# Side-chain replacements in a minibinder against a VapC toxin

The target was a VapC family toxin from a type II toxin-antitoxin system of Pseudomonadota, and the binder was a 63-residue miniprotein.

Target sequence: MMPAVPTFLDSGVLMAAFQGNSEAHALARQIIDDPQREFLLSDLVRLEVLPKAVYHNRTDEVYFYEAVFESALTVASTDPKSVDRALALAKQYGLGAVDACLAEAAITLNAHEFVTTERPSKAYFRLNGTTSTRFISIAELAP

Starting binder: SRLERSLAKLAELVGQGRDDVNDPEVAAALRGVTFTDLVDVAPEFPSDDTLRFLKNFREMQRQ

This is the structural model for those sequences.
């Protein structure tokens, strides 16, 4: 039995995994289907992906996101203390507001990896080496 | 295909009320099946607790 890999997934990873024929879709599904990875998410990721799918009656997409969230090991809550920590990160590393909150959540949950579908702005990479969480683009997982 | 045969057998077992991931025949039908394979076909399965089944499947895979 190999050790678990706590893996924080951003909104782009969930959206790419739902449907498509791109390399990002295949890599996102590879991440989600990896039994060694324990999903870490946050309520802000839920807020980013679920409302539009519900509003537009995309029932398969809603079901997909609900299945991923139900199977997650942890879904981080957002509260005044988490926002204060995210604000500190945003000031220090030049992160956008949502990015700072997601990075804070991954770090607070002790994620081994934070996975995103886009190459993050250089700001995400500035966190590498400063925390135990490794911030990676999904493209880096391609063979 | 092998995946289609596995999912067909799983649907048969679930239709019989056999939805325990620790049931040996259910576990055999799940061999080689991924989480997203199951999520893609889950609306077609006759189960009141499909999300709980998916969570249990994921927990089984982590062992």
């Amino acid at each position: 039995m190999m050790p678990a890999v706590p893996t924080f997934l951003d909104s782009g990873v969930l959206m790419a995994a739902f449907q498509g024929n791109s390399e990002a879709h295949a890599l996102a599904r590879q991440i989600i289907d990896d039994p060694q990875r324990e999903f870490l998410l946050s309520d802000l990721v839920r807020l980013e992906v679920l409302p539009k799918a519900v509003y537009h009656n995309r029932t398969d997409e809603v079901y997909f996101y609900e299945a991923v969230f139900e199977s997650a090991l942890t879904v981080a809550s957002t509260d005044p203390k988490s926002v204060d920590r995210a604000l500190a990160l945003a000031k220090q590393y030049g992160l956008g507001a949502v990015d700072a909150c997601l990075a804070e959540a991954a770090i607070t949950l002790n994620a081994h990896e934070f996975v995103t579908t886009e190459r993050p702005s250089k700001a995400y990479f500035r966190l590498n080496g400063t925390t135990s969480t490794r911030f990676i683009s999904i493209a880096e997982l391609a063979p | 295909s092998r995946l289609e045969r596995s999912l067909a057998k799983l649907a048969e077992l679930v239709g019989q009320g056999r939805d325990d991931v620790n049931d040996p025949e259910v576990a055999a039908a799940l061999r080689g099946v991924t989480f997203t394979d199951l999520v893609d076909v889950a609306p077609e399965f006759p189960s009141d607790d499909t999300l709980r089944f998916l969570k249990n499947f994921r927990e089984m895979q982590r062992q």

The target site comprised helical stretches around Arg29 to Asp33 and Asp60 to Ser71, a loop at Asp34 and Pro35, and a strand from Arg37 to Phe39. The binder approached it mainly through its third and fourth helices. All structures and binding outcomes here were computer predictions, not measurements. Each round introduced replacements into the incumbent, the best binder so far.

1. The first round combined F35M, D40Y and Q63R. Binder Phe35 lay against target Ile32, Ala67 and Ser71, binder Asp40 formed a salt bridge with target Arg29, and binder Gln63 had no stable partner. Incorporating these replacements was predicted to reduce affinity sharply. No reliable bound arrangement emerged, so the damage could not be traced to any one change.

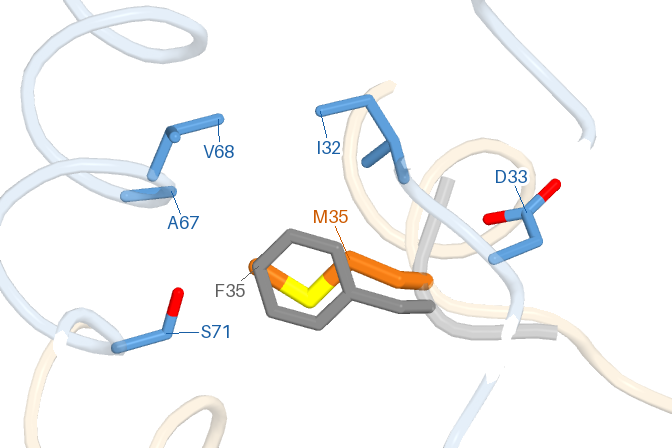
F35M is shown near target Ile32, Asp33, Ala67 and Ser71, with the old side chain gray, the new one orange and target residues blue. In every panel, a dashed line is a polar contact in that particular model; only those that persist from model to model count as bonds in the text.

2. L51F replaced a helix 4 leucine that touched target Tyr63 and Ala67. When it was introduced, predicted binding improved, and the variant became the incumbent. The ring kept both partners and reached target Glu66 and Glu70, while binder Thr50 gained a hydrogen bond to Tyr63. Broader coverage of the target helix probably helped, although binder Phe35 lost touch with Ala67.

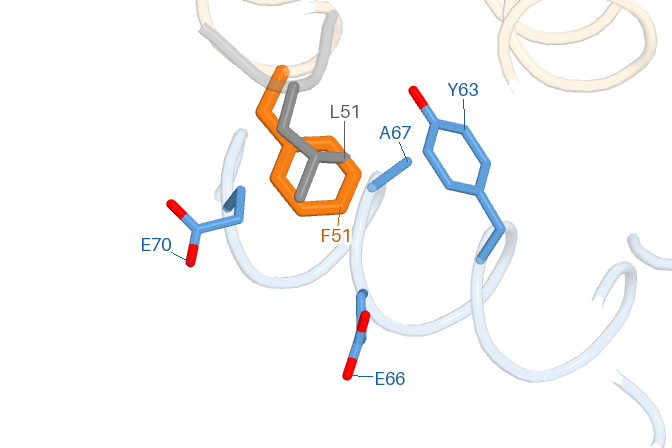
L51F is shown with target Tyr63, Glu66, Ala67 and Glu70.

3. Consider T36V with D40V. Binder Thr36 nestled among target Arg29, Ile32, Asp33 and Phe64 and hydrogen-bonded to Asp33, while binder Asp40 paired with Arg29. The combination worsened modelled binding. Valine preserved the packing and backbone bond at 36 but lacked the hydroxyl, and the salt bridge at 40 vanished. Binder Thr34 and Asp37 picked up Arg29, apparently without making up the loss.

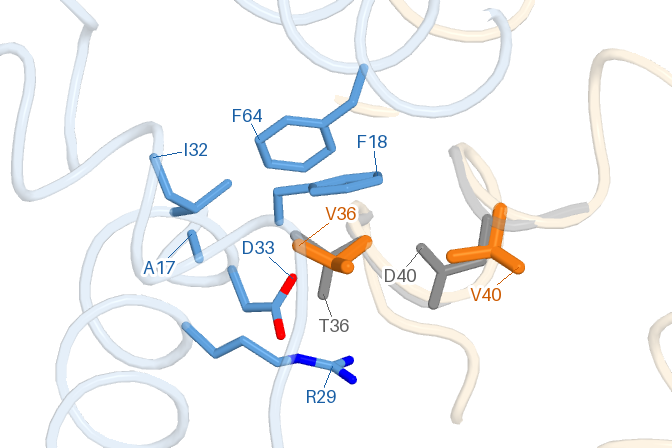
T36V and D40V are shown with target Arg29, Ile32, Asp33 and Phe64.

4. T50I, L54A and R58Y all altered helix 4. Binder Thr50 and Leu54 contacted target Tyr63, while binder Arg58 rested on target Phe39 and hydrogen-bonded to the target backbone at Ile32, Asp34 and Arg37. This variant was predicted to stick far worse than the incumbent. Tyr58 touched target Phe39 and Ser71 but made none of those bonds, and positions 39, 42, 50 and 54 of the binder all let go of Tyr63. Either loss could have mattered.

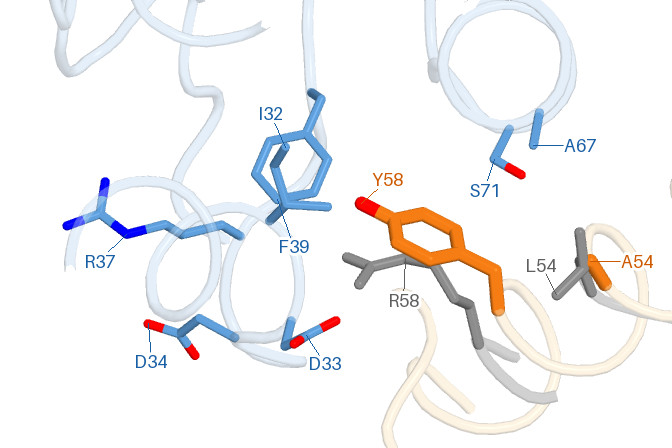
R58Y and L54A are shown with target Ile32, Asp34, Arg37, Phe39 and Ser71.

5. R58K alone exchanged that backbone-binding arginine for another positive residue. Computed binding deteriorated. Lysine retained target Phe39 and the bonds to Ile32 and Asp34, but missed Arg37. Its compact amine may have bridged this stretch of backbone less well than the broad guanidinium group in this incumbent.

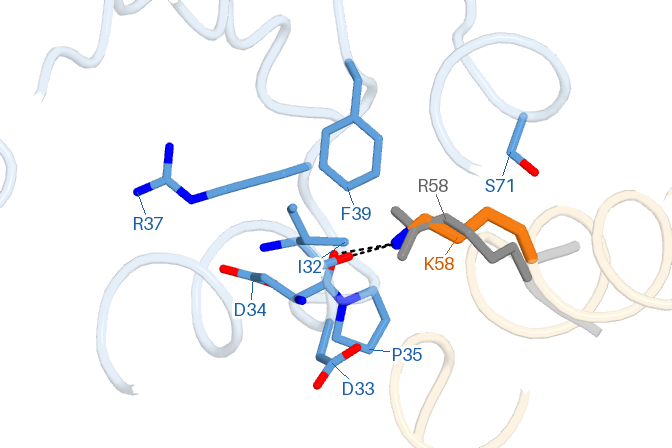
R58K is shown with target Ile32, Asp34, Arg37 and Phe39.

6. F35M, now alone, replaced the ring that touched target Ile32 and Ser71 at a position whose backbone bonded to target Asp33. The replacement severely compromised predicted affinity. Methionine kept Ser71 and the backbone bond but lost Ile32, and binder Thr50 released target Tyr63. A flexible chain probably filled this space less well than a flat ring.

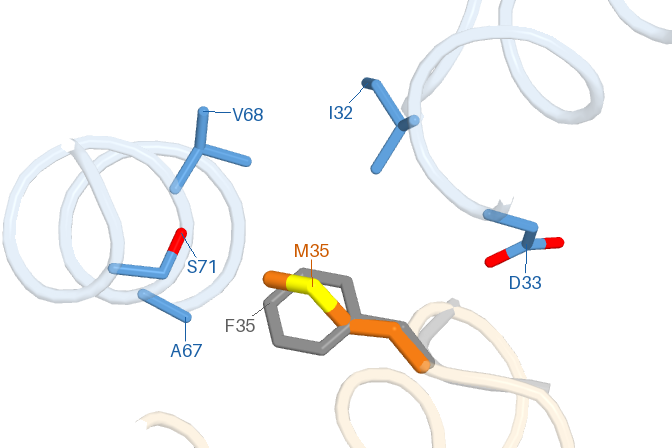
F35M is shown with target Ile32, Asp33 and Ser71.

7. D40V and T50F replaced the binder's salt-bridge partner for target Arg29 and its hydrogen-bond partner for target Tyr63. Incorporating them was predicted to reduce affinity. Val40 found no lasting contact, Phe50 only grazed target Ala67, and binder Phe51 left Tyr63. Trading polar partners for poorly buried hydrophobic groups was a likely cost, despite extra contacts at binder Phe35.

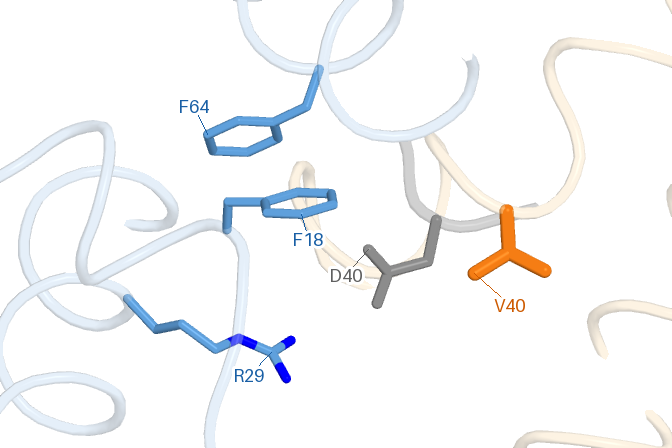
D40V is shown with target Phe18, Arg29 and Phe64.

8. This round combined L10V, F51L and L54V. Binder Leu10 lay outside the interface, Phe51 spanned target Tyr63, Glu66, Ala67 and Glu70, and Leu54 touched Tyr63. With these introduced, modelled binding improved, and all three were carried forward. The restored Leu51 gave up Glu70 and Val54 only brushed the target, but binder Phe35 gained target Phe39 and binder Arg58 gained target Ser71. Smaller side chains may have let their neighbours settle closer, though no single replacement could be credited.

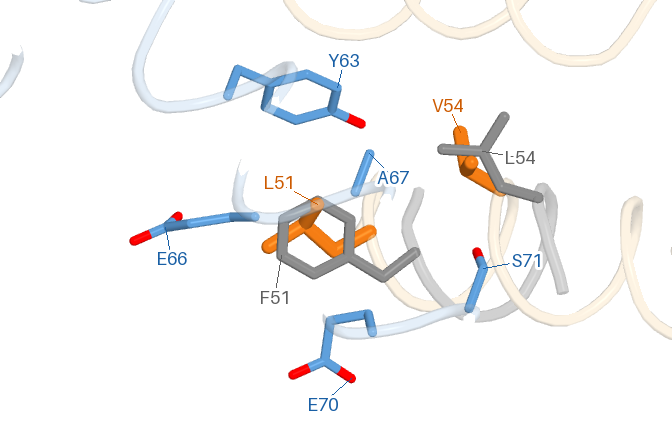
F51L and L54V are shown with target Tyr63, Glu66, Ala67, Glu70 and Ser71.

9. Next came A42E, L51A and R58L. Binder Ala42 and Leu51 both met target Tyr63, and binder Arg58 held the target backbone. Together, the replacements greatly worsened predicted binding, and the model could not place the binder with confidence. An added charge near an acidic surface, reduced packing and the removal of hydrogen-bond donors were all plausible causes.

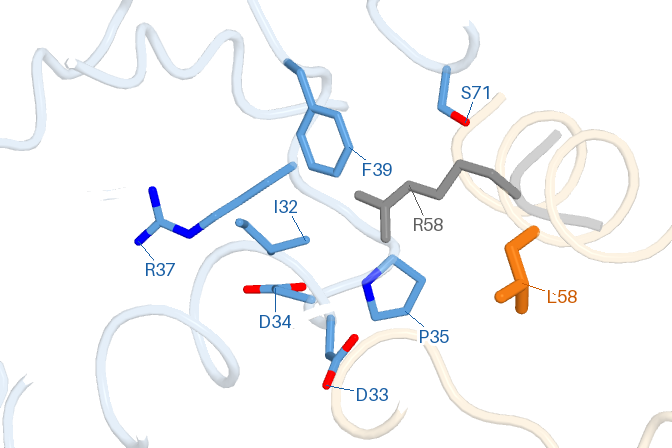
R58L, laid onto the earlier design's pose, is shown with target Ile32, Asp34, Arg37 and Phe39.

10. F35I accompanied R58K. Binder Phe35 now touched target Ile32, Phe39, Val68 and Ser71, and binder Arg58 still bonded to the backbone of target Ile32, Asp34 and Arg37. The variant was expected to stick far worse than the incumbent. Ile35 packed only against Ile32, and Lys58 bonded only to Arg37. The branched isoleucine probably left much of the ring's space empty, but the two effects were entangled.

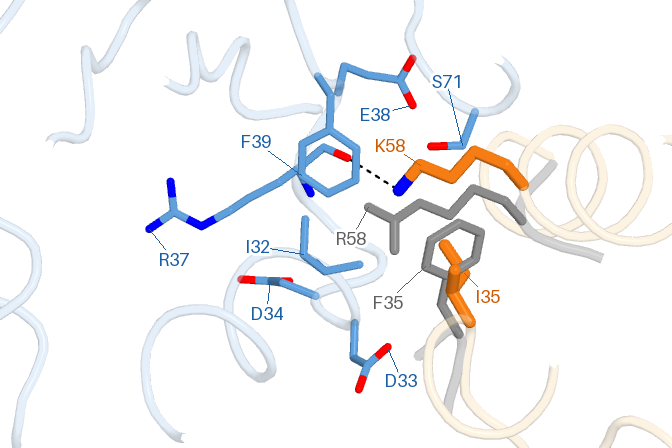
R58K and F35I are shown with target Ile32, Asp34, Arg37, Phe39 and Ser71.

11. R58K was then tested alone on this incumbent, whose arginine held the target backbone and touched target Phe39 and Ser71. Predicted binding remained comparable, so the incumbent stayed. Lysine kept the packing and the bonds to Asp34 and Arg37, while binder Gln61 gained target Pro35. Holding Arg37 may have distinguished this result from round 5. The result also pointed to F35I as the main liability in round 10.

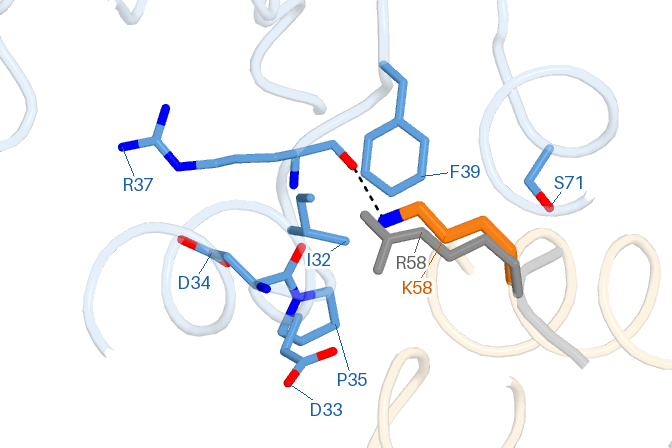
R58K is shown with target Asp34, Pro35, Arg37, Phe39 and Ser71.

12. V39W, P43K and V54L were combined. Binder Val39 sat against target Tyr63, Phe64 and Ala67, binder Pro43 touched Tyr63, and binder Val54 skimmed the surface. The set badly compromised computed affinity. Trp39 reached target Phe18 but lost Ala67, and binder Phe35, Thr36 and Ala42 each shed a contact. Since Lys43 and Leu54 merely kept their predecessors' partners, crowding by tryptophan was the likeliest explanation.

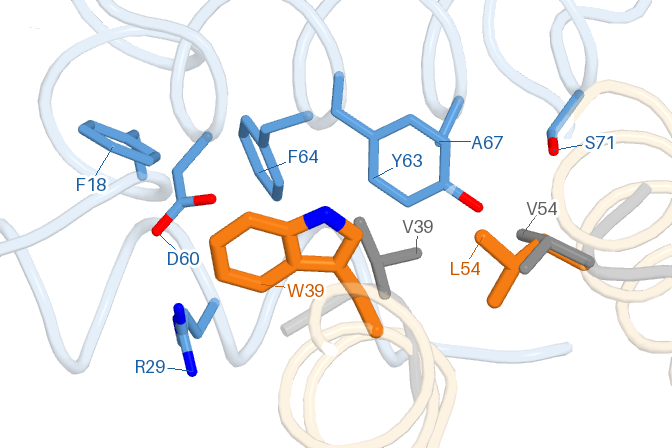
V39W and V54L are shown with target Phe18, Tyr63, Phe64, Ala67 and Ser71.

13. A42M and L51K replaced binder residues touching target Tyr63, with Leu51 also covering target Glu66 and Ala67. Incorporating them was predicted to reduce affinity. Met42 still met Tyr63, and Lys51 kept its packing while adding a salt bridge to Glu66 and a backbone hydrogen bond with Tyr63. Binder Thr34 lost its bond to target Asp33, but otherwise the contacts did not explain the decline.

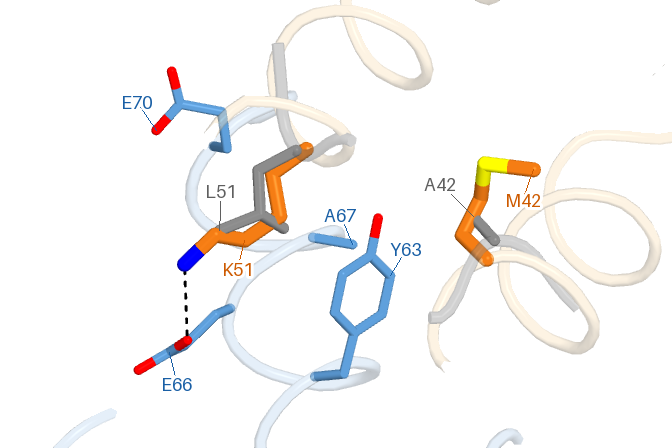
L51K and A42M are shown with target Tyr63, Glu66, Ala67 and Glu70.

14. V39Y alone replaced the binder valine lodged against target Tyr63, Phe64 and Ala67. When it was introduced, predicted binding declined steeply, and no dependable complex was obtained. Together with round 12, this suggested that the position had too little room for a large aromatic ring.

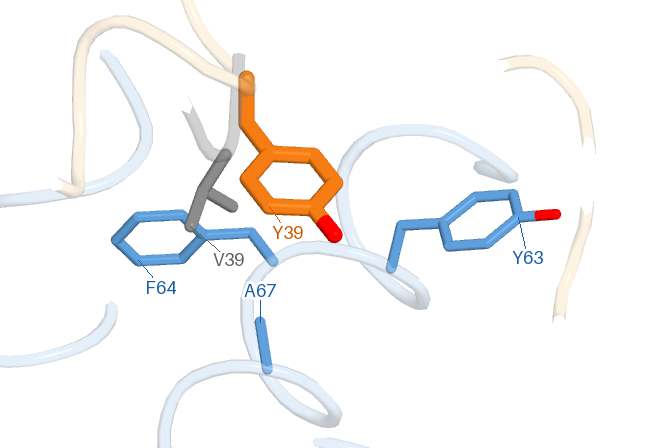
V39Y is shown with target Tyr63, Phe64 and Ala67.

15. Consider P43K with R58K. Binder Pro43 touched target Tyr63, and binder Arg58 gripped the target backbone beside target Phe39 and Ser71. The pair improved modelled binding and entered the incumbent. Lys43 kept Tyr63 and formed a salt bridge with target Asp60, while binder Pro46 and Leu51 made new contacts with Tyr63. Lys58 retained its packing but bonded only to target Arg37. Because R58K alone had been neutral on the same incumbent, P43K probably supplied the gain.

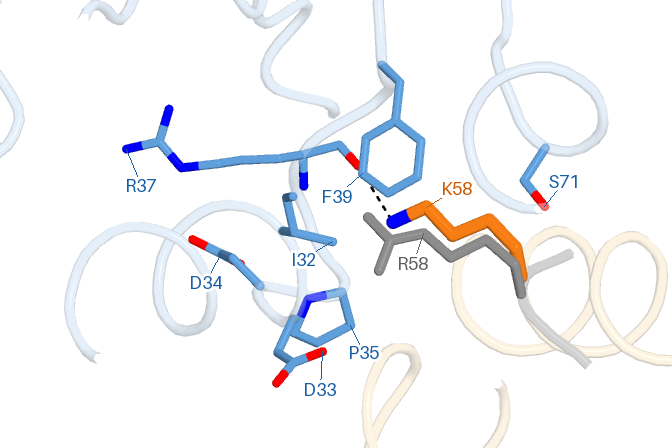
R58K is shown with target Ile32, Asp34, Arg37, Phe39 and Ser71.

16. F35S, D40R and L51F altered the binder's ring beside target Ile32, its acid paired with target Arg29, and its leucine on target Tyr63, Glu66 and Ala67. The variant was predicted to stick far worse than the incumbent and had no trustworthy binding geometry. Serine presumably left a cavity and arginine may have repelled Arg29, masking any effect of L51F.

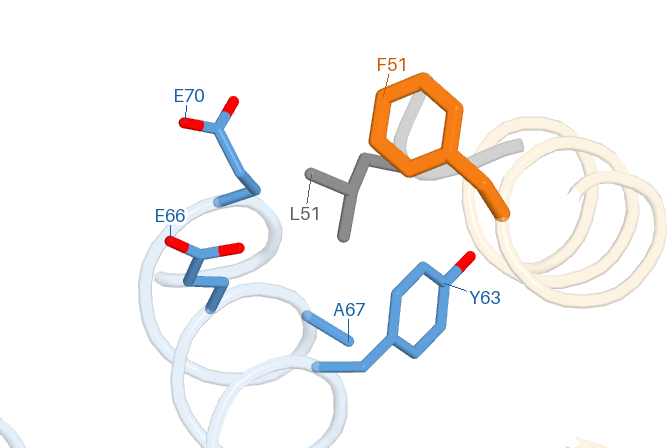
L51F, laid onto the earlier design's pose, is shown with target Tyr63, Glu66, Ala67 and Glu70.

17. F35W was paired with L51V. Binder Phe35 touched target Ile32, Phe39, Val68 and Ser71, while binder Leu51 covered target Tyr63, Glu66 and Ala67. Computed binding deteriorated greatly. Trp35 traded Phe39 for Ala67, and Val51 reached only Tyr63. Binder Lys43 lost its salt bridge, and Lys58 switched its bond from target Arg37 to Ile32. An oversized ring, a shortened side chain or both may have shifted the binder.

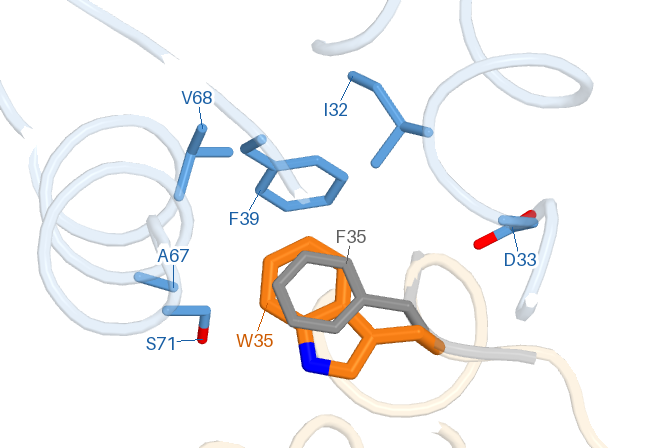
F35W is shown with target Ile32, Phe39, Ala67, Val68 and Ser71.

The best design was the one from round 15, carrying L10V, P43K, L54V and R58K. It was predicted to bind far better than the starting binder, with a confidently modelled interface.

Final binder: SRLERSLAKVAELVGQGRDDVNDPEVAAALRGVTFTDLVDVAKEFPSDDTLRFVKNFKEMQRQ

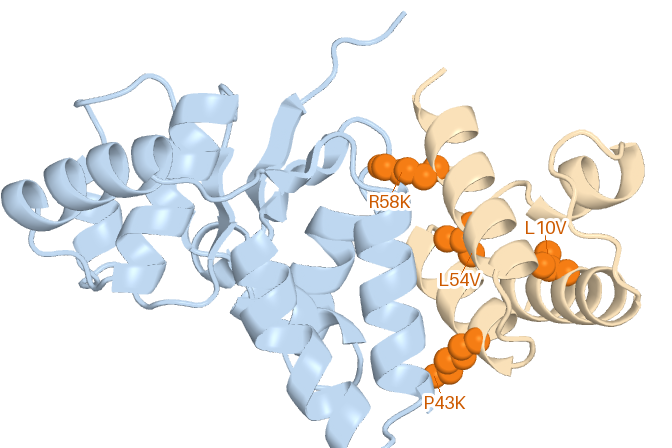
The final complex is shown with the target pale blue, the binder pale orange and the side chains that differ from the start as orange spheres.

For this target, the predictions favored a closely fitted hydrophobic centre: phenylalanine at binder position 35, against target Ile32, Phe39, Val68 and Ser71, and a compact valine at 39, against target Tyr63, Phe64 and Ala67. Leucine or phenylalanine served at binder position 51, depending on its surroundings, with small residues at 42 and 54 in the best design.

Around that centre, they favored matched polar partners: binder Thr36 for target Asp33, Asp40 for target Arg29, Lys43 for target Asp60, and Thr50 for target Tyr63. Binder position 58 suited a long, positive hydrogen-bond donor facing the target backbone, either arginine or, in some settings, lysine. The predictions disfavored replacing Phe35, putting large rings at 39, shortening 51 below leucine, and making the polar positions hydrophobic, although much of this evidence came from combined replacements.